# Antibody substitutions against a MaoC-like domain-containing protein

The target is a MaoC-like domain-containing protein from the Parcubacteria group: MNAKELSFDEIKVGDNASFYRVFMEDEVMKFAELSGDMNPLHTDISYAEGTQFKQRLVHGMLLGSLCSRFVGMCIPGKRCLYLSQNLSFKNPVFIGDEIEVVGTVIFKSEATKILTINIVMKKGKDVVVLGEAKVQVI

The starting antibody Fv, numbered sequentially along its heavy (H:) and light (L:) chains, is: VH: QVQLVQSGAEVKKPGASVKVSCKAFGYFPIDALLHWVRQAPGQGLEWVGWIEPEYGKTNYAQKFQGRVTMTRDTSISTAYMELSRLRSDDTAVYYCARLRHGGDQQAIWGQGTMVTVSS VL: DIQMTQSPSSVSASVGDRVTIACRASESINNNLNWYQQRPGKAPQLLIYAADDLESGVPSRFSGSGSGTDFTLTINSLQPEDFATYYCQQFYSAPYTFGGGTKLEIK

Computed backbone of the complex, before any changes:
Amino acid sequence: MNAKELSFDEIKVGDNASFYRVFMEDEVMKFAELSGDMNPLHTDISYAEGTQFKQRLVHGMLLGSLCSRFVGMCIPGKRCLYLSQNLSFKNPVFIGDEIEVVGTVIFKSEATKILTINIVMKKGKDVVVLGEAKVQVI
Amino acid sequence: QVQLVQSGAEVKKPGASVKVSCKAFGYFPIDALLHWVRQAPGQGLEWVGWIEPEYGKTNYAQKFQGRVTMTRDTSISTAYMELSRLRSDDTAVYYCARLRHGGDQQAIWGQGTMVTVSS
Amino acid sequence: DIQMTQSPSSVSASVGDRVTIACRASESINNNLNWYQQRPGKAPQLLIYAADDLESGVPSRFSGSGSGTDFTLTINSLQPEDFATYYCQQFYSAPYTFGGGTKLEIK
């Protein structure tokens, strides 16, 4: 899979892209190891079964990493300097859940070449992550 | 205008394996899940599992763990479901399908493949 | 695993009737519920996704309602082509289990 290569002038407010992602147990465990977030809510079946969620959750920040995929691969793609990201975690995501990621350009600054991108991640109709990225097209 | 076309009916003996193909035409959902669902004669629908074609990830119902293998060949837009150590109660129509969870996904079912397991 | 219980298992009704079919999940699935119609000898076809969203091309006499554990499919003004078996399916957590089905027979 190759990153898109969009120039600032090619990108319009309202432009969007989407993709689907599923995180399986091995990927969650790799992220736990990489990040050091070994919280049993993500890593321990027995512990998670005793919570209100009844099963292990995908890390909120692992879901947040899909914002990096969106800006680095889709819009703007290759010509991207990632400046800031905010995230809100709205609903749990379980291992094996299919997540739809949709990003939309909501603002362009001509002076700075900075895009503001709204990112929504859904599990069916349920919003699981809301995000806003600021990226400079280089 | 997306279409899923499955391989033809199969008759197998107990203990054998079967491999059903599912070819996609007009749409190439490299990152969308492809589900397999079966239906025994006169019975309801039973979810078997899914394959994610881009990376080949799979998720199987526990009942089929160890007997089912789902694969794909993205170069010909074709997915496969192989079921081994067949029993008479594996007699069913096997469907491949794109199921709609939400968003702008499109629900599409293959025509089904009858697999008959008999002595 | 989330168990899906459909009721009734069968129903006979006349053209023009209003029919309701119930589906209950063994635990909350929020709105992650699909309804399918299956005519004899055919693959299932999606009617309703996300509990109450009508699939494109499906007649408006079909509607879905409910959330959490209790869901209903309603057919208003039943037509001859509506005789079929109807299934619900939860899409909240794998395995994505189906209800046992409701066979609708038209008198």
């Amino acid at each position: 899979m190759n990153a898109k290569e969009l120039s600032f002038d090619e990108i319009k407010v309202g432009d969007n892209a989407s993709f689907y992602r599923v995180f399986m147990e091995d990927e969650v465990m790799k992220f736990a190891e990489l990040s050091g977030d070994m919280n049993p809510l993500h890593t321990d079946i027995s512990y998670a079964e005793g919570t209100q969620f009844k099963q292990r959750l995908v890390h909120g920040m692992l879901l947040g990493s899909l914002c990096s995929r969106f800006v680095g691969m889709c819009i703007p793609g290759k010509r991207c300097l990632y400046l800031s990201q905010n995230l809100s975690f709205k609903n749990p995501v379980f291992i094996g859940d299919e997540i739809e990621v949709v990003g939309t350009v909501i603002f362009k600054s001509e002076a700075t070449k900075i895009l503001t991108i709204n990112i929504v991640m859904k599990k069916g109709k349920d919003v699981v992550v809301l995000g806003e990225a600021k990226v400079q097209v280089i | 205008q997306v279409q899923l076309v499955q391989s033809g009916a199969e008759v197998k003996k107990p203990g054998a394996s079967v491999k059903v193909s599912c070819k996609a035409f007009g749409y190439f959902p490299i990152d969308a899940l492809l589900h397999w669902v079966r239906q025994a004669p006169g019975q309801g629908l039973e979810w078997v599992g899914w394959i994610e074609p881009e990376y080949g990830k799979t998720n199987y119902a526990q009942k089929f763990q160890g007997r089912v293998t789902m694969t794909r060949d993205t170069s010909i837009s074709t997915a496969y479901m192989e079921l081994s150590r067949l029993r008479s109660d594996d007699t069913a129509v096997y469907y491949c399908a794109r199921l709609r969870h939400g968003g702008d996904q499109q629900a599409i079912w293959g025509q089904g493949t009858m697999v008959t397991v008999s002595s | 695993d989330i168990q899906m219980t459909q009721s009734p298992s069968s129903v006979s009704a006349s053209v023009g009737d209003r029919v309701t079919i119930a589906c209950r999940a063994s635990e909350s699935i929020n709105n992650n519920l699909n309804w399918y119609q299956q005519r004899p000898g055919k693959a299932p076809q999606l009617l309703i996704y996300a509990a109450d969203d009508l699939e494109s091309g499906v007649p408006s006499r079909f509607s879905g309602s409910g959330s959490g554990t209790d869901f209903t499919l309603t057919i208003n003004s039943l037509q001859p082509e509506d005789f079929a078996t109807y299934y619900c399916q939860q899409f909240y957590s794998a395995p994505y289990t189906f209800g046992g089905g409701t066979k609708l027979e038209i008198k």

All structures and binding effects described here are predicted by computation rather than measured at the bench.

## 1. L:p.Tyr92Ile

The first mutant, L:p.Tyr92Ile in CDR-L3, is far inferior to the starting design by the score. L:Tyr92 rests against target Phe94 and Lys123 and hydrogen-bonds to the latter through its backbone. The mutant cannot be placed reliably on the target, perhaps because a short, branched side chain cannot replace the ring. The start remains the running best.

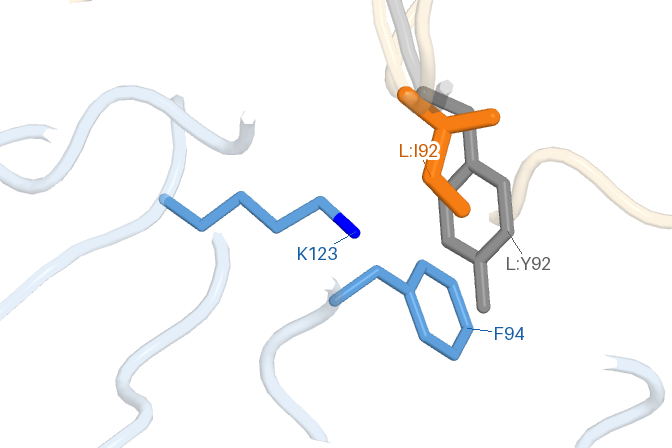
L:p.Tyr92Ile is laid onto the earlier pose beside target Phe94 and Lys123, with the old side chain gray, the new one orange and target residues blue. Here and below, any dashes link polar atoms that lie close in one sampled model; the text goes by what most predictions agree on, which may be fewer bonds.

## 2. H:p.Gly103Glu

In CDR-H3, H:p.Gly103Glu is expected to enhance affinity. Glycine only grazes target Glu100, whereas glutamate reaches target Lys125. An acidic side chain plausibly suits that lysine, although the salt bridge from L:Asp52 to it is lost. This mutant becomes the running best.

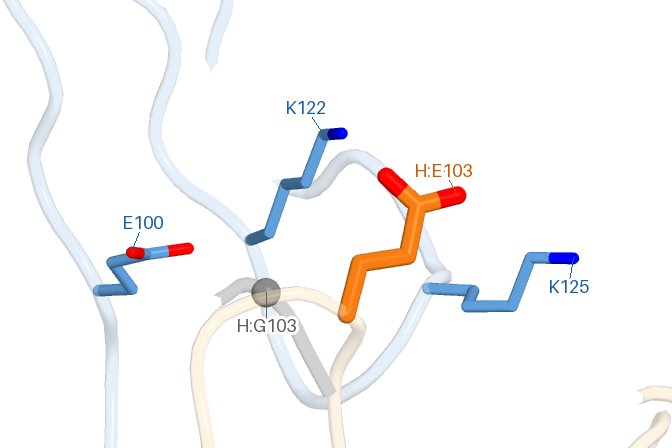
H:p.Gly103Glu is shown with target Glu100, Lys122 and Lys125.

## 3. L:p.Tyr92Asn

A large reduction in affinity is expected from L:p.Tyr92Asn. The tyrosine still lies against target Phe94 and keeps its backbone hydrogen bond to target Lys123. With asparagine, as with isoleucine, no dependable binding arrangement emerges, suggesting that the ring helps position this version of the antibody. Tyrosine stays.

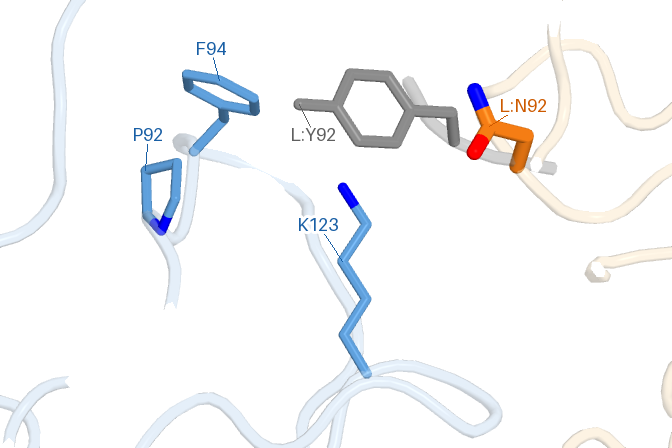
L:p.Tyr92Asn appears beside target Pro92, Phe94 and Lys123.

## 4. L:p.Phe91Trp

By the score, L:p.Phe91Trp in CDR-L3 is inferior to the running best and is set aside. Phenylalanine has no persistent target contact, while the larger tryptophan reaches target Gly124. L:Asp52 regains its salt bridge, but H:His101 loses contact with target Lys123 and Gly124. The added bulk may displace CDR-H3 from this target loop.

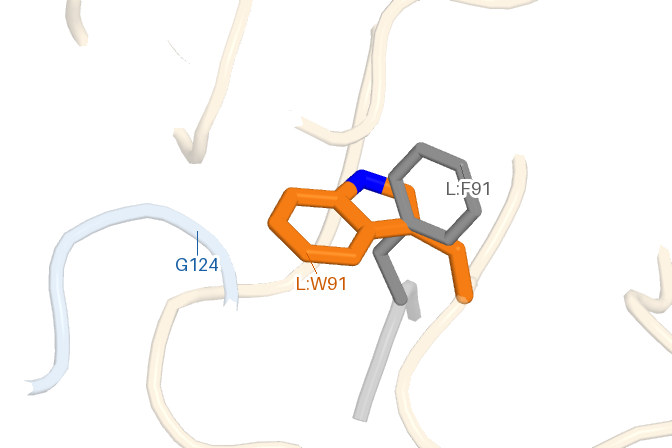
L:p.Phe91Trp is drawn with target Gly124.

## 5. H:p.Tyr55Phe, H:p.Asp104Arg and L:p.Asn32Tyr

Together, H:p.Tyr55Phe, H:p.Asp104Arg and L:p.Asn32Tyr give a mutant that is superior by the score, and all three are carried forward.

In CDR-H3, H:Asp104 sits near the like charge of target Glu100. Arginine removes that pairing, hydrogen-bonds to target Asn16, lies against target Glu100 and Val102, and bonds to the glutamate through its backbone. In CDR-L1, L:Tyr32 preserves the asparagine's hydrogen bond to target Asp126, adds one to the backbone of target Lys123, and covers that lysine and target Gly124. In CDR-H2, H:Phe55 brushes target Arg21 and Arg69, where tyrosine had no lasting contact.

Elsewhere, H:Asp31 and H:Glu54 gain salt bridges to target Arg69. Better charge matching and broader packing are likely contributors, but no single substitution can take the credit.

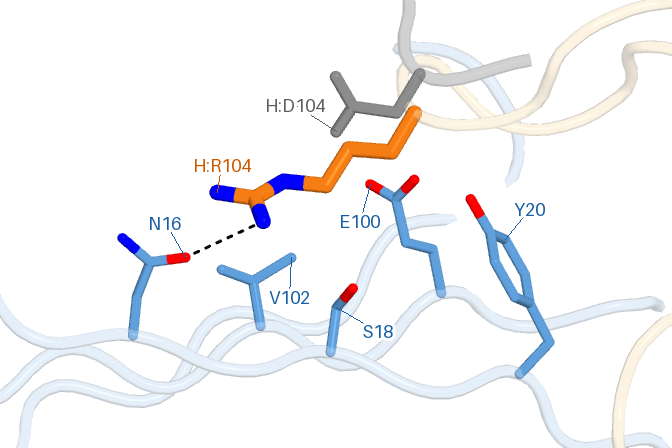
H:p.Asp104Arg is shown among target Asn16, Ser18, Tyr20, Glu100 and Val102.

## 6. L:p.Tyr96Ile

L:p.Tyr96Ile in CDR-L3 leaves predicted affinity essentially unchanged. Tyrosine only skims target Gly96, and isoleucine makes no consistent contact, so there seems little to lose. H:Lys57 meanwhile switches its salt bridge from target Glu27 to target Asp26. The running best stands.

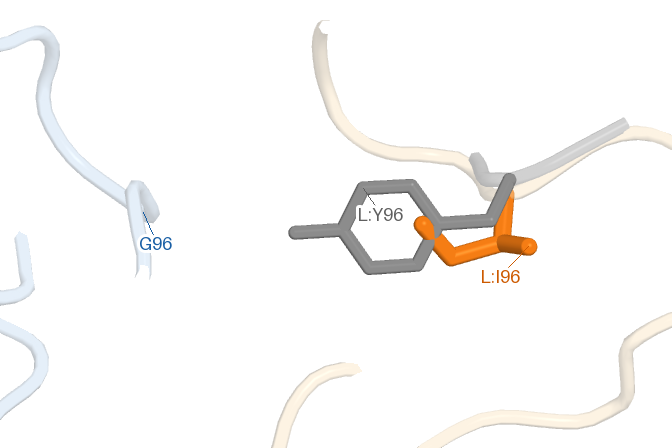
L:p.Tyr96Ile appears with target Gly96.

## 7. L:p.Tyr49Asp

The framework substitution L:p.Tyr49Asp is expected to reduce affinity sharply and is not kept. Tyrosine leans on target Lys125, but aspartate makes no stable target contact, and H:Glu103 also stops packing against that lysine. A complementary charge apparently offers little when the side chain is too short to reach its partner.

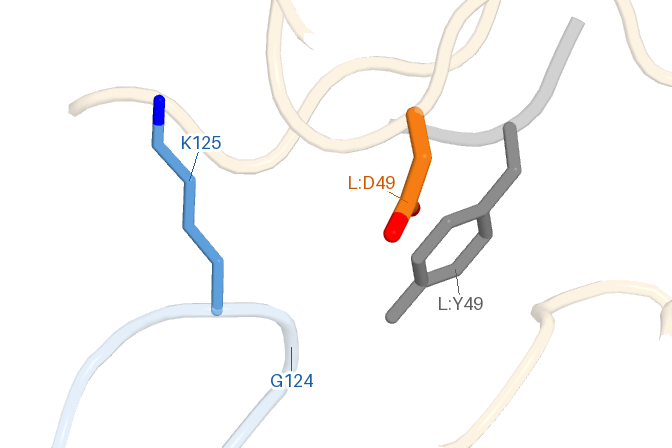
L:p.Tyr49Asp is drawn beside target Gly124 and Lys125.

## 8. L:p.Tyr92Asn

Made on the current running best, L:p.Tyr92Asn is superior by the score and is adopted. Both residues form the backbone hydrogen bond to target Lys123, and by now tyrosine no longer rests on target Phe94. The contacts do not explain the gain: L:Tyr32 loses its hydrogen bond to target Lys123, and L:Tyr49 its packing against target Lys125.

The same substitution was far inferior in mutant 3, so its effect depends on the three substitutions added since. One possibility is that L:Tyr32 now supports this target loop, making the ring of L:Tyr92 dispensable.

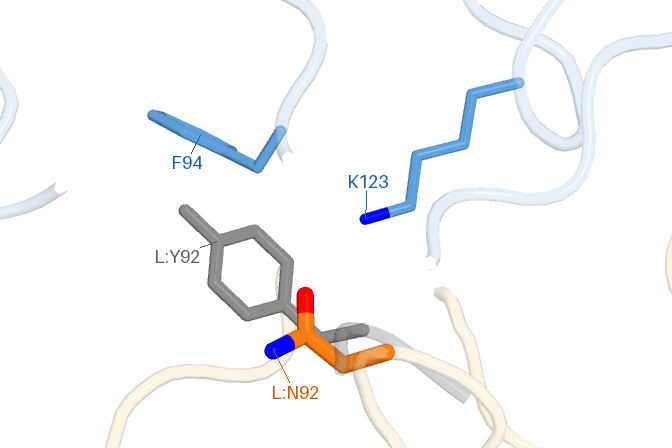
L:p.Tyr92Asn is shown with target Phe94 and Lys123.

## 9. H:p.Leu33Trp, H:p.Arg104Asn and L:p.Asn92Asp

Combining H:p.Leu33Trp, H:p.Arg104Asn and L:p.Asn92Asp is expected to reduce affinity greatly, and none is retained. In CDR-H1, H:Trp33 keeps leucine's contacts with target Val22 and Glu98 and adds target Tyr20 and Arg21. L:Asp92 adds a salt bridge to target Lys123. H:Asn104 gains a hydrogen bond to target Glu100 but gives up target Asn16 and Val102, while H:Gln105 loses its bond to target Glu98.

Losing arginine's reach, or crowding by tryptophan, may outweigh the new contacts, though these effects cannot be separated here.

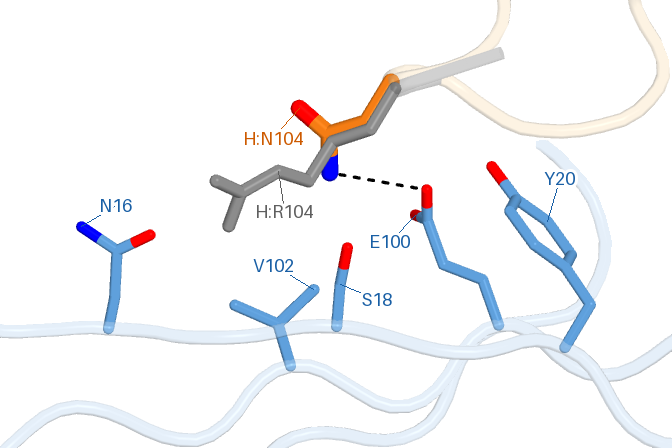
H:p.Arg104Asn appears among target Asn16, Ser18, Tyr20, Glu100 and Val102.

## 10. L:p.Asn92Ser

The L:p.Asn92Ser mutant is about level with the running best by the score. Serine makes the same hydrogen bond to target Lys123, which comes from the binder's backbone and so need not depend on a particular side chain. Asparagine stays.

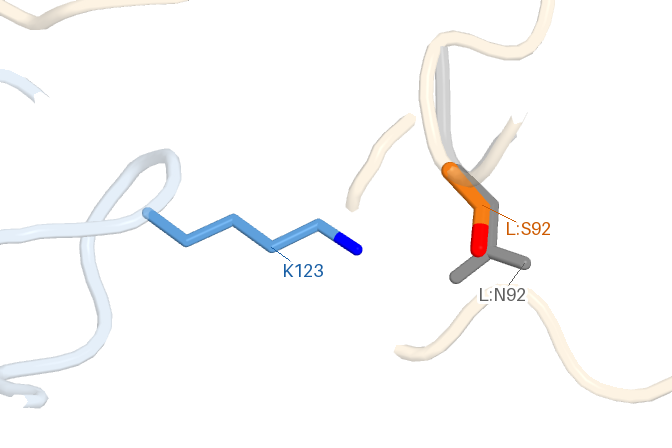
L:p.Asn92Ser is drawn with target Lys123.

## 11. H:p.Trp50Leu

With H:p.Trp50Leu in CDR-H2, the design is far inferior by the score. Tryptophan spans target Val22 and Met24, whereas leucine holds neither. H:Leu33 also loses target Val22, and H:Asp31 its hydrogen bond to the backbone of target Tyr20. This hydrophobic patch seems to need a broad side chain, and tryptophan is retained.

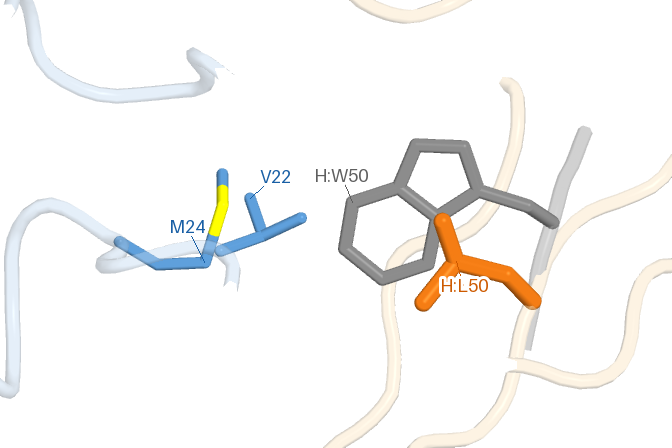
H:p.Trp50Leu is shown beside target Val22 and Met24.

## 12. H:p.Lys57Tyr

No clear change in affinity is expected from H:p.Lys57Tyr in CDR-H2. Lysine lies against target Glu27; tyrosine keeps that contact, adds a hydrogen bond to it and reaches target Met24. These gains may merely offset the loss of a positive charge near an acidic residue. The running best keeps lysine.

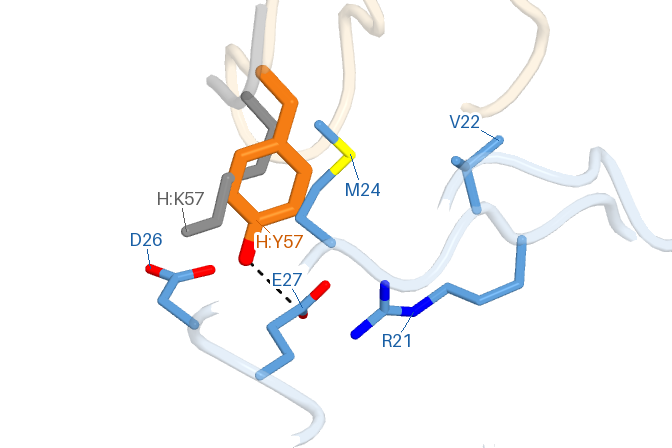
H:p.Lys57Tyr appears with target Arg21, Val22, Met24, Asp26 and Glu27.

## 13. H:p.Gln105Leu

H:p.Gln105Leu in CDR-H3 is roughly neutral by the score and is not adopted. Leucine preserves the packing and backbone hydrogen bond with target Tyr20 but cannot make glutamine's side-chain bond to target Glu98. That bond may be worth little, or its loss may be balanced as H:Glu103 no longer sits close to the like charge of target Glu100.

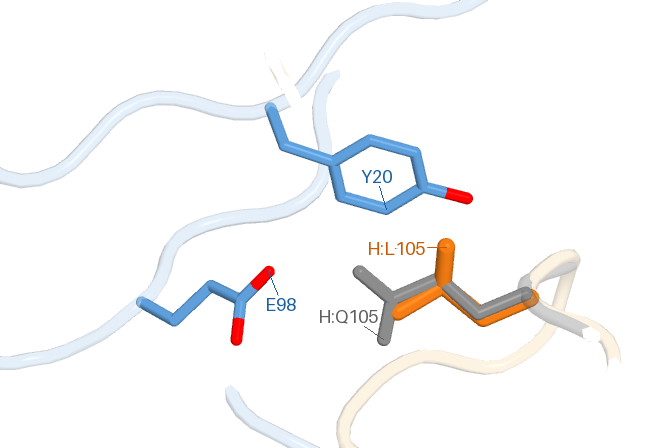
H:p.Gln105Leu is drawn beside target Tyr20 and Glu98.

## 14. H:p.Leu33Ile, H:p.Gly102Ser and H:p.Arg104His

The mutant carrying H:p.Leu33Ile, H:p.Gly102Ser and H:p.Arg104His is far inferior by the score and is dropped. H:Ile33 keeps leucine's partners, and H:Ser102 meets target Gly124, where glycine only grazed target Tyr20 and Glu100. H:His104 still touches target Glu100 but lacks arginine's hydrogen bonds and its contact with target Val102. H:Glu103 also loses its salt bridge to target Lys122. As in mutant 9, removing arginine is a plausible but unisolated cause.

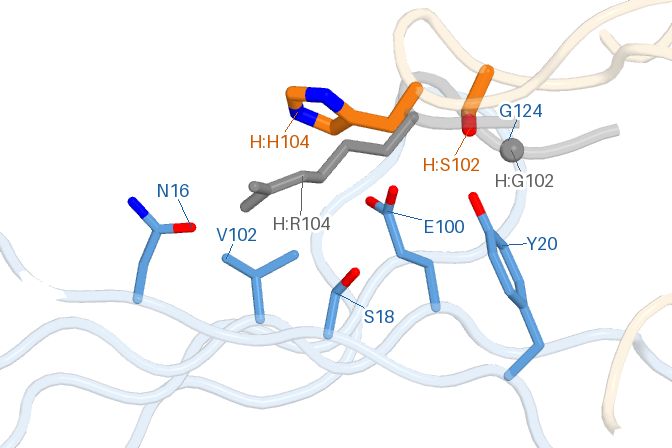
H:p.Arg104His and H:p.Gly102Ser are shown with target Asn16, Ser18, Tyr20, Glu100, Val102 and Gly124.

## The overall best and what the target favors

Mutant 8 is the overall best, far superior to the start by the score and with a confidently predicted interface. It carries H:p.Tyr55Phe, H:p.Gly103Glu, H:p.Asp104Arg, L:p.Asn32Tyr and L:p.Tyr92Asn.

Its sequence is: VH: QVQLVQSGAEVKKPGASVKVSCKAFGYFPIDALLHWVRQAPGQGLEWVGWIEPEFGKTNYAQKFQGRVTMTRDTSISTAYMELSRLRSDDTAVYYCARLRHGERQQAIWGQGTMVTVSS VL: DIQMTQSPSSVSASVGDRVTIACRASESINNYLNWYQQRPGKAPQLLIYAADDLESGVPSRFSGSGSGTDFTLTINSLQPEDFATYYCQQFNSAPYTFGGGTKLEIK

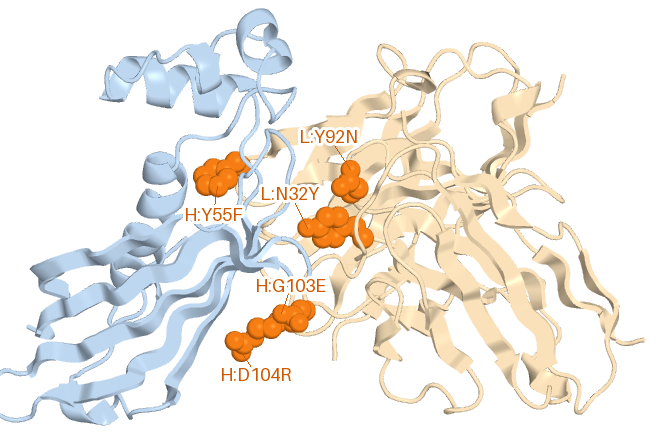
The whole final complex is shown with the target pale blue, the binder pale orange and side chains that differ from the start as orange spheres.

The predictions favor a broad aromatic, H:Trp50, over target Val22 and Met24, with H:Leu33 alongside. They favor acids within reach of the target's basic residues: H:Glu103 by target Lys122 and Lys125, accompanied in the model by L:Asp52 and L:Asp53 at target Lys125 and by H:Asp31 and H:Glu54 at target Arg69. The long, positive H:Arg104 near target Glu100 and the aromatic L:Tyr32 over target Lys123 and Gly124 are favored as part of a group. With that group present, a small polar residue suits L:92; without it, tyrosine is preferred.

H:57, H:105 and L:96 tolerate the replacements tried. The predictions disfavor leucine at H:50, aspartate at L:49, tryptophan at L:91 and the combinations that remove H:Arg104.